# Tuning a nanobody against a lipocalin-like protein

An aspartate sits in a surface loop of a lipocalin-like protein from Bacteroidota, where it pairs with an arginine of our starting nanobody. Around it lie further loops and a few strands. All structures and binding outcomes here come from computation, and none has been measured.

Target: MRKIFLLLISSFYLIGCKSQKTDIEKQIDLAGIYFVKDTSEKLEINPDGNYILYNPKGNDHYETEKCVYASKGKWKLLSNDVFEITSEDYQVKQKGFEYELKKENKYSQDSLYINVEFPNDFHPVKLNFYFNNSNNKSIHTESTVIKLLKSKYLLPKSTYSINRNHITFSLDANISGTNLYNGRILFEVFEEDVDTEKTNYLTITLPNFDLCFYEFEPYNQEIIFIKNTKELFWKGYVWNKLHN

Starting nanobody: QVQLVESGGGSVQAGGSLRLSCVASGDVPLIQQMGWFRQAPGKEREGVAALRTKNGKTYYADSVKGRFTVSLDNAKNTVYLQMNSLKPEDTALYYCAAGIVNYYDKLIEKNYDYWGQGTQVTVSA

Predicted complex (target, then binder):
Amino acid sequence: MRKIFLLLISSFYLIGCKSQKTDIEKQIDLAGIYFVKDTSEKLEINPDGNYILYNPKGNDHYETEKCVYASKGKWKLLSNDVFEITSEDYQVKQKGFEYELKKENKYSQDSLYINVEFPNDFHPVKLNFYFNNSNNKSIHTESTVIKLLKSKYLLPKSTYSINRNHITFSLDANISGTNLYNGRILFEVFEEDVDTEKTNYLTITLPNFDLCFYEFEPYNQEIIFIKNTKELFWKGYVWNKLHN
Amino acid sequence: QVQLVESGGGSVQAGGSLRLSCVASGDVPLIQQMGWFRQAPGKEREGVAALRTKNGKTYYADSVKGRFTVSLDNAKNTVYLQMNSLKPEDTALYYCAAGIVNYYDKLIEKNYDYWGQGTQVTVSA
Repeated sequence: MRKIFLLLISSFYLIGCKSQKTDIEKQIDLAGIYFVKDTSEKLEINPDGNYILYNPKGNDHYETEKCVYASKGKWKLLSNDVFEITSEDYQVKQKGFEYELKKENKYSQDSLYINVEFPNDFHPVKLNFYFNNSNNKSIHTESTVIKLLKSKYLLPKSTYSINRNHITFSLDANISGTNLYNGRILFEVFEEDVDTEKTNYLTITLPNFDLCFYEFEPYNQEIIFIKNTKELFWKGYVWNKLHN
Repeated sequence: QVQLVESGGGSVQAGGSLRLSCVASGDVPLIQQMGWFRQAPGKEREGVAALRTKNGKTYYADSVKGRFTVSLDNAKNTVYLQMNSLKPEDTALYYCAAGIVNYYDKLIEKNYDYWGQGTQVTVSA
């Protein structure tokens, strides 16, 4: 009885493993670097099951920083004509929204200050602050340091209880890509209850919200067509394999 | 809610030096970038030098690189423009500016929110 049950469980595990190791993947040499003529976009398909979509090199005249990659994750062959990419790193990289909160008391006591710190200087990021879940009590800004009057945004002061205010912080992610995948995704970064009579200067540090995380192009089971052994069709373009 | 007051302008002969100062007051913690702009007679106002207040990284127009230095004294909330090897073409009204948003291009006047009244620099041949 128990030995037969263990064999059935083992059989289910073996079925799962077989679906991940198809002979189609071994017979189609997808691995390589692909590029679009008249652009500097490159797609790298690695034999280990990883993909990297590279950013074009920037103009050195302006000393503009760019992340080396636009996207990365896993690829999976679906047939002789089609494979998919999924940005596993994007989903795992929810670490970019991890934060450290420092609470201080300084400057004007009639005001709450919020300072958001990122590791890199990059384009302005749209920040959204909500107070006590109120649609009317919000601030939307591209500045990483804000000052607000407590009397306008926060709950009335109490002498008999802790002066807790519920603060929600979110930001718009900038998602680049084709028109099919263009969009902004609102990410809720943190949600905190703060005693705003003890502390009025909040520093929110996002140590993993770097340029690569901010500019990341997410793909979820994105279909790429295989035209032949040297060409892909994706995002409305032909992608040519480098060095056959 | 930020006030900027420039000082240190004047007249010098070509090859001379001047140091401009700009004192910031009011909501100074909100400032993300500071810059110097200039307007010569009959010309549009142009960016000269700027810095990122968080880390002190500096930015210069090509026409002043190697001659001008911008710096920040956080304790005094004062930005300086040290101008060396001055030329007659440096003659202009110099403005201090402060922005509450950090932009890549710090030499574009539309990226600044607060402005001083300006201080005159005159360089004679």

Numbering runs sequentially along each chain rather than following an antibody scheme. Each candidate carries substitutions in the binder and is compared with the reference, the best design so far.

## Contacts across the three binding loops

Under the L30E, Q32T and V101T substitutions, interaction with the target is predicted to be disfavoured. In the reference, CDR1's L30 lies against target strand residues V145, I146 and K147, and Q32 hydrogen-bonds to target T144. CDR3's V101 rests on target P124, E142 and S143. The candidate has no reliable pose. Making two greasy contacts polar may be costly, but so may shortening the glutamine.

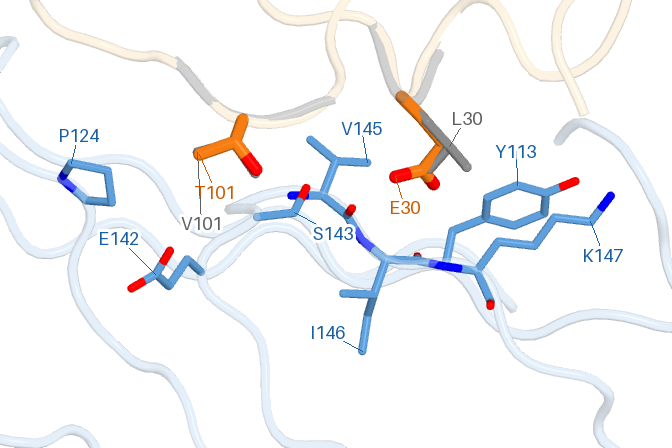
V101T and L30E laid onto the earlier pose, with old side chains gray, new ones orange and target residues, including P124 and V145 to K147, blue. Dashes in these pictures mark polar contacts in a single prediction; the text follows the consensus of the predictions, so the two can differ.

Per the model, binding after D27L, K54G and Y104F moves downward. Leucine cannot keep the salt bridge from CDR1's D27 to target K147, and glycine lacks the side chain with which CDR2's K54 reaches the backbone of target F118. CDR3's Y104, which touches target T64, F122 and H123, loses only its hydroxyl. No dependable placement emerges to separate these effects.

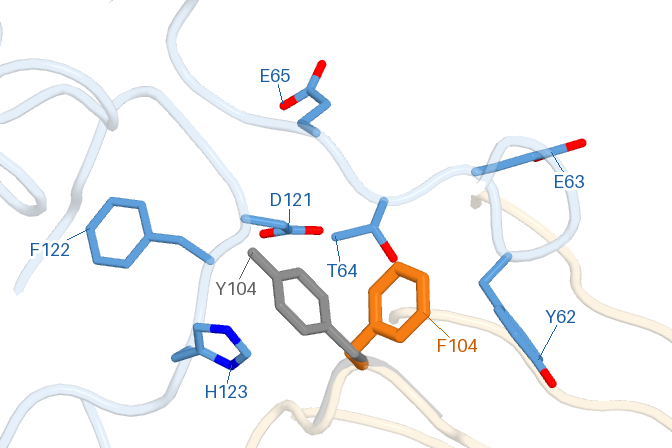
Y104F laid onto the earlier pose, near target T64, F122 and H123.

Upon D27E, R52K and N102D, the complex is expected to form less readily, and its geometry is uncertain. The first two substitutions keep their charges but alter the reach or shape of the groups bridging to target K147 and D121. The third puts an acid where CDR3's N102 grazes target D121, F122 and P124. Distorted salt bridges and repulsion are both plausible causes.

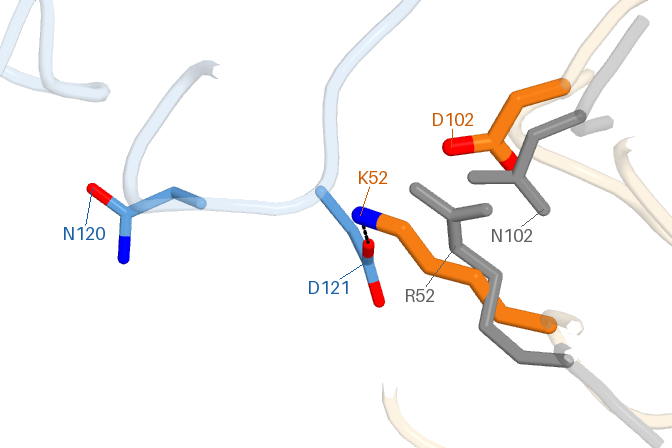
N102D and R52K beside target N120 and D121.

In terms of predicted binding, Y104F alone is neither a gain nor a loss. The ring trades target T64, F122 and H123 for target D60, H61, Y62 and E63. The hydroxyl therefore seems dispensable, which points to D27L or K54G as the likelier trouble in the earlier combination.

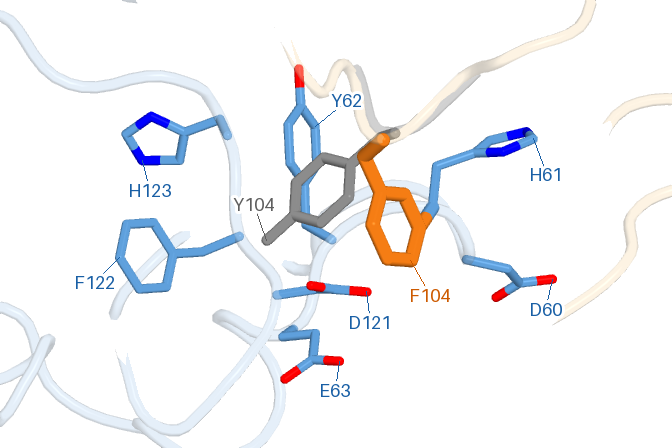
Y104F with target D60 to E63 and D121 to H123.

If D27Y, P29G and I100L are applied, computed binding goes down. The acid facing target K147 disappears, and flexible glycine replaces the CDR1 proline resting on target Y107. CDR3's I100 bonds to target S143 through its backbone, which leucine could also do in principle. The model cannot settle on a pose, so no single cause stands out. The starting design remains the reference.

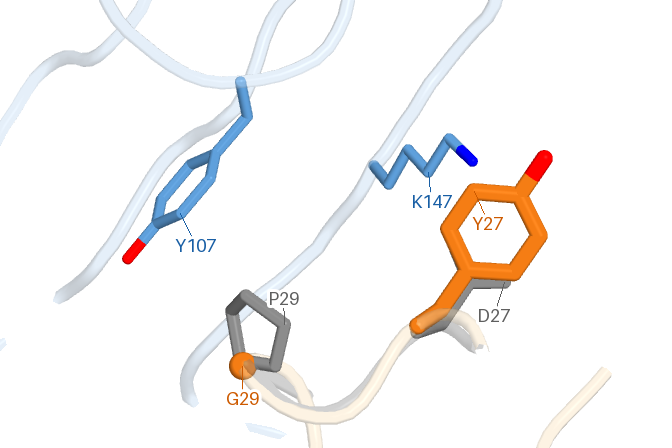
D27Y and P29G laid onto the earlier pose, near target Y107 and K147.

## CDR3 and the target loops around T64 and P124

The predicted affinity conferred by Y103Q exceeds that of the reference. The tyrosine leans on target P124, whereas glutamine only brushes P124 and T64. Elsewhere, binder D27 gains packing against target K147, and binder Y104 leaves target F122. Shedding a bulky ring may let the binder settle better, though the contacts alone do not explain the gain. Y103Q is carried forward.

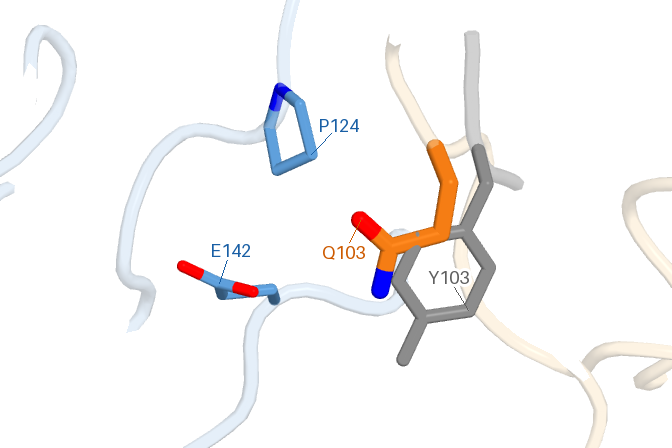
Y103Q near target P124 and E142.

Under P29V, I100P and Y104N, the modelled interaction is strongly disfavoured, with no trustworthy pose. These substitutions alter the contact with target Y107, the backbone that bonds to target S143, and the ring now lying on target Y62 and T64. Proline restricts the backbone and has no amide hydrogen, making I100P a reasonable but unproven suspect.

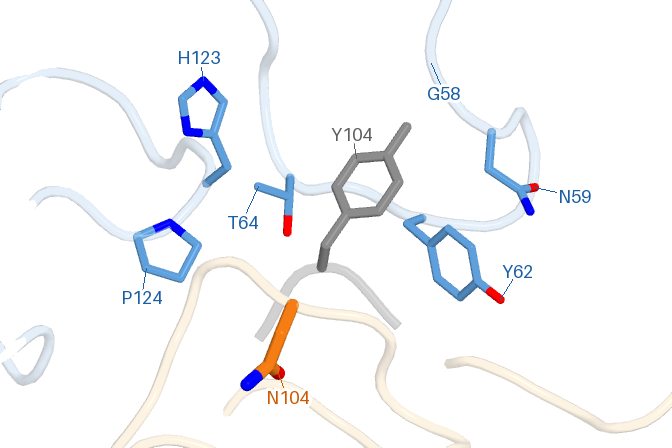
Y104N laid onto the earlier pose, among target Y62, T64, H123 and P124.

Per the model, binding after Y59F, Q103L and Y104F moves sharply downward. CDR2's Y59 sits against target Y62 and E63 and hydrogen-bonds to E63, a bond that needs a hydroxyl phenylalanine lacks. Both CDR3 substitutions also remove polar groups. The binder's placement is unresolved, but since Y104F was neutral on the starting design, suspicion falls more on the other two.

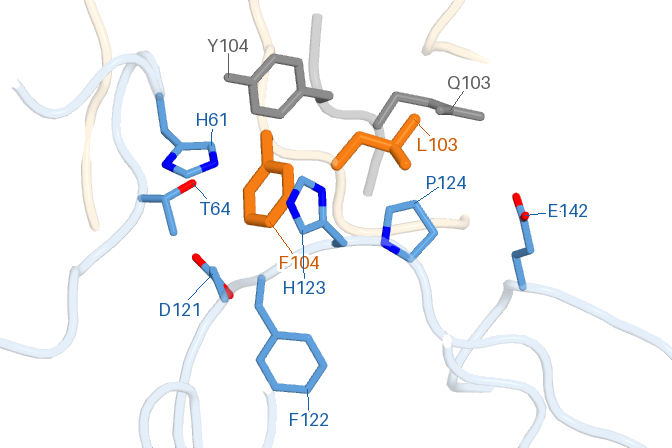
Y104F and Q103L with target H61, T64, D121 to P124 and E142.

Upon Y104S, the complex is predicted to form more readily. Serine keeps the contact with target T64 and gives up that with Y62, while binder Q32 loses its hydrogen bond to target T144. Fewer contacts do not readily explain a gain. With phenylalanine neutral and serine favourable, one inference is that a ring here is more bulk than this spot needs. Y104S joins the reference.

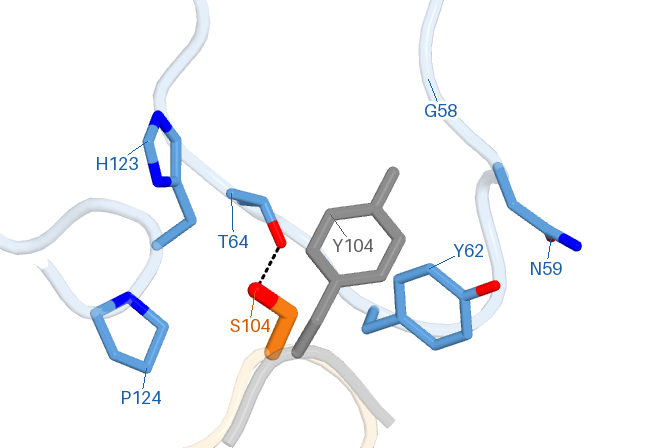
Y104S near target Y62, T64, H123 and P124.

## CDR1 and target Y107

In terms of modelled binding, P29N is a large step backward. Proline packs against the target's Y107 ring, but asparagine makes only glancing contact with Y107 and V145. A polar amide is probably a poor replacement for a compact hydrocarbon surface here.

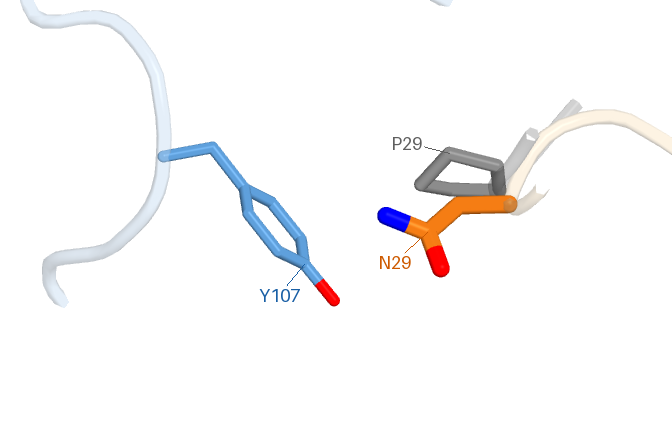
P29N beside target Y107.

If P29R is applied, predicted binding falls steeply, and no convincing pose remains. Arginine can stack on aromatic rings, but its length and charge apparently suit the space beside target Y107 poorly.

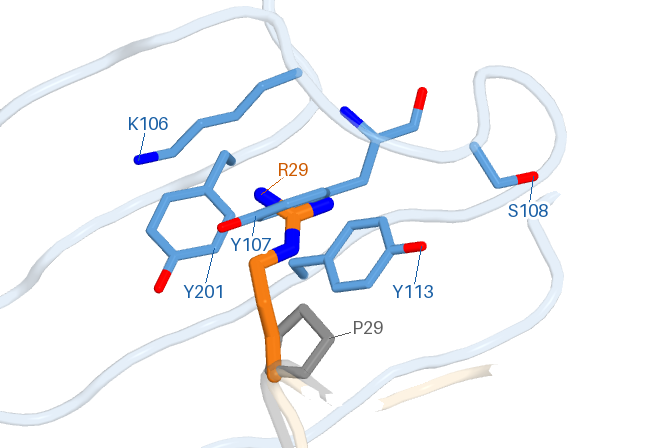
P29R laid onto the earlier pose, among target K106, Y107, S108, Y113 and Y201.

The computed affinity conferred by V28T, P29V and Q33V exceeds that of the reference. Valine at 29 keeps target Y107 and also reaches target Y113. Positions 28 and 33 make no consistent contact before or after. Farther away, binder K54 regains its bond to the target F118 backbone, and framework residues Y60 and D62 gain hydrogen bonds to target H61.

A small nonpolar residue between two tyrosines makes chemical sense, but the other substitutions may contribute by shaping CDR1. P29V also appeared in an unfavourable combination earlier, so it cannot take sole credit. All three are carried forward.

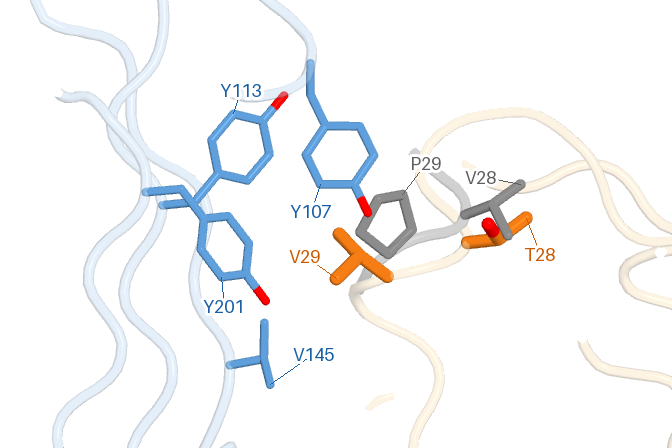
P29V and V28T with target Y107, Y113, V145 and Y201.

## The target loops around F118 and S143

Under K54H, interaction with the target is predicted to be strongly disfavoured. Lysine hydrogen-bonds to the target F118 backbone, while the shorter histidine merely skims target E117. Binder Y59 gains a bond to target D121 and binder S104 meets target H123, but Y59 leaves target H61 and E63, and binder Y60 loses its backbone bond to H61. The lysine's reach and charge probably help hold CDR2 in place.

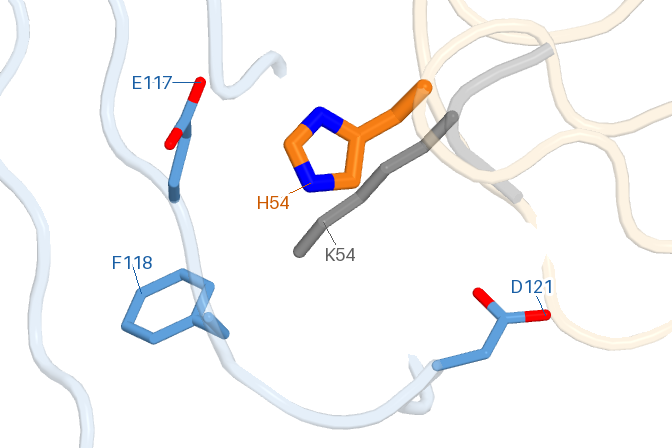
K54H near target E117, F118 and D121.

Per the model, binding after V101G, S104N and D105L moves far downward. Glycine gains a backbone bond to target S143 but gives up valine's packing on target P124, E142 and S143. Asparagine loses serine's backbone bond to target T64. Leucine removes a charge lying close to target E63, yet scarcely meets E63 or Y62, both of which the aspartate packs against.

The pose shifts. Binder K57 gains bonds to target E63 and D121, and binder N102 meets target E142, while bonds to target F118 and H61 disappear. The new contacts and relieved repulsion apparently fail to repay these losses.

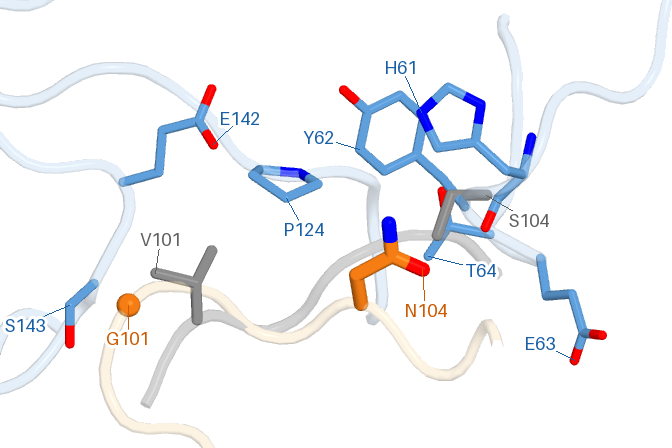
V101G and S104N with target H61 to T64, P124, E142 and S143.

## The complete interface

The best design carries V28T, P29V, Q33V, Y103Q and Y104S. Its modelled interface is confident, and it is predicted to bind far better than the start.

Final nanobody: QVQLVESGGGSVQAGGSLRLSCVASGDTVLIQVMGWFRQAPGKEREGVAALRTKNGKTYYADSVKGRFTVSLDNAKNTVYLQMNSLKPEDTALYYCAAGIVNQSDKLIEKNYDYWGQGTQVTVSA

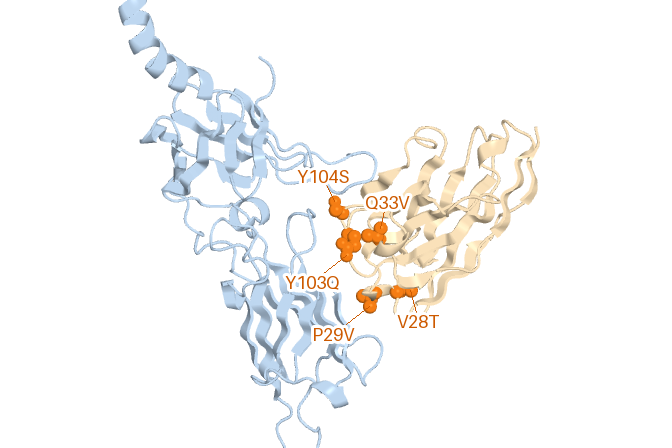
The final complex, with the target pale blue, the binder pale orange and side chains that differ from the start as orange spheres.

On the strand side of the site, the predictions favour a compact nonpolar residue at binder position 29, against target Y107 and Y113. Asparagine and arginine are both strongly disfavoured there. Nearby, the best design keeps L30 on target V145 to K147 and D27 paired with target K147.

Among the loops, they favour lysine over histidine at binder position 54 to reach the target F118 backbone. Binder R52 pairs with target D121, V101 covers target P124, and Y59 lies along target H61 to E63. These three, like D27 and L30, were changed only in combinations, so their individual importance is less certain.

At binder positions 103 and 104, the predictions prefer glutamine and serine to the original tyrosines. They also favour designs that preserve the backbone bonds from binder I100, S104, K106 and Y60 to target S143, T64, Y62 and H61, respectively. Avoid polar or long charged residues beside target Y107, and be wary of substitutions that add local contacts while pulling the binder away from target H61 and F118.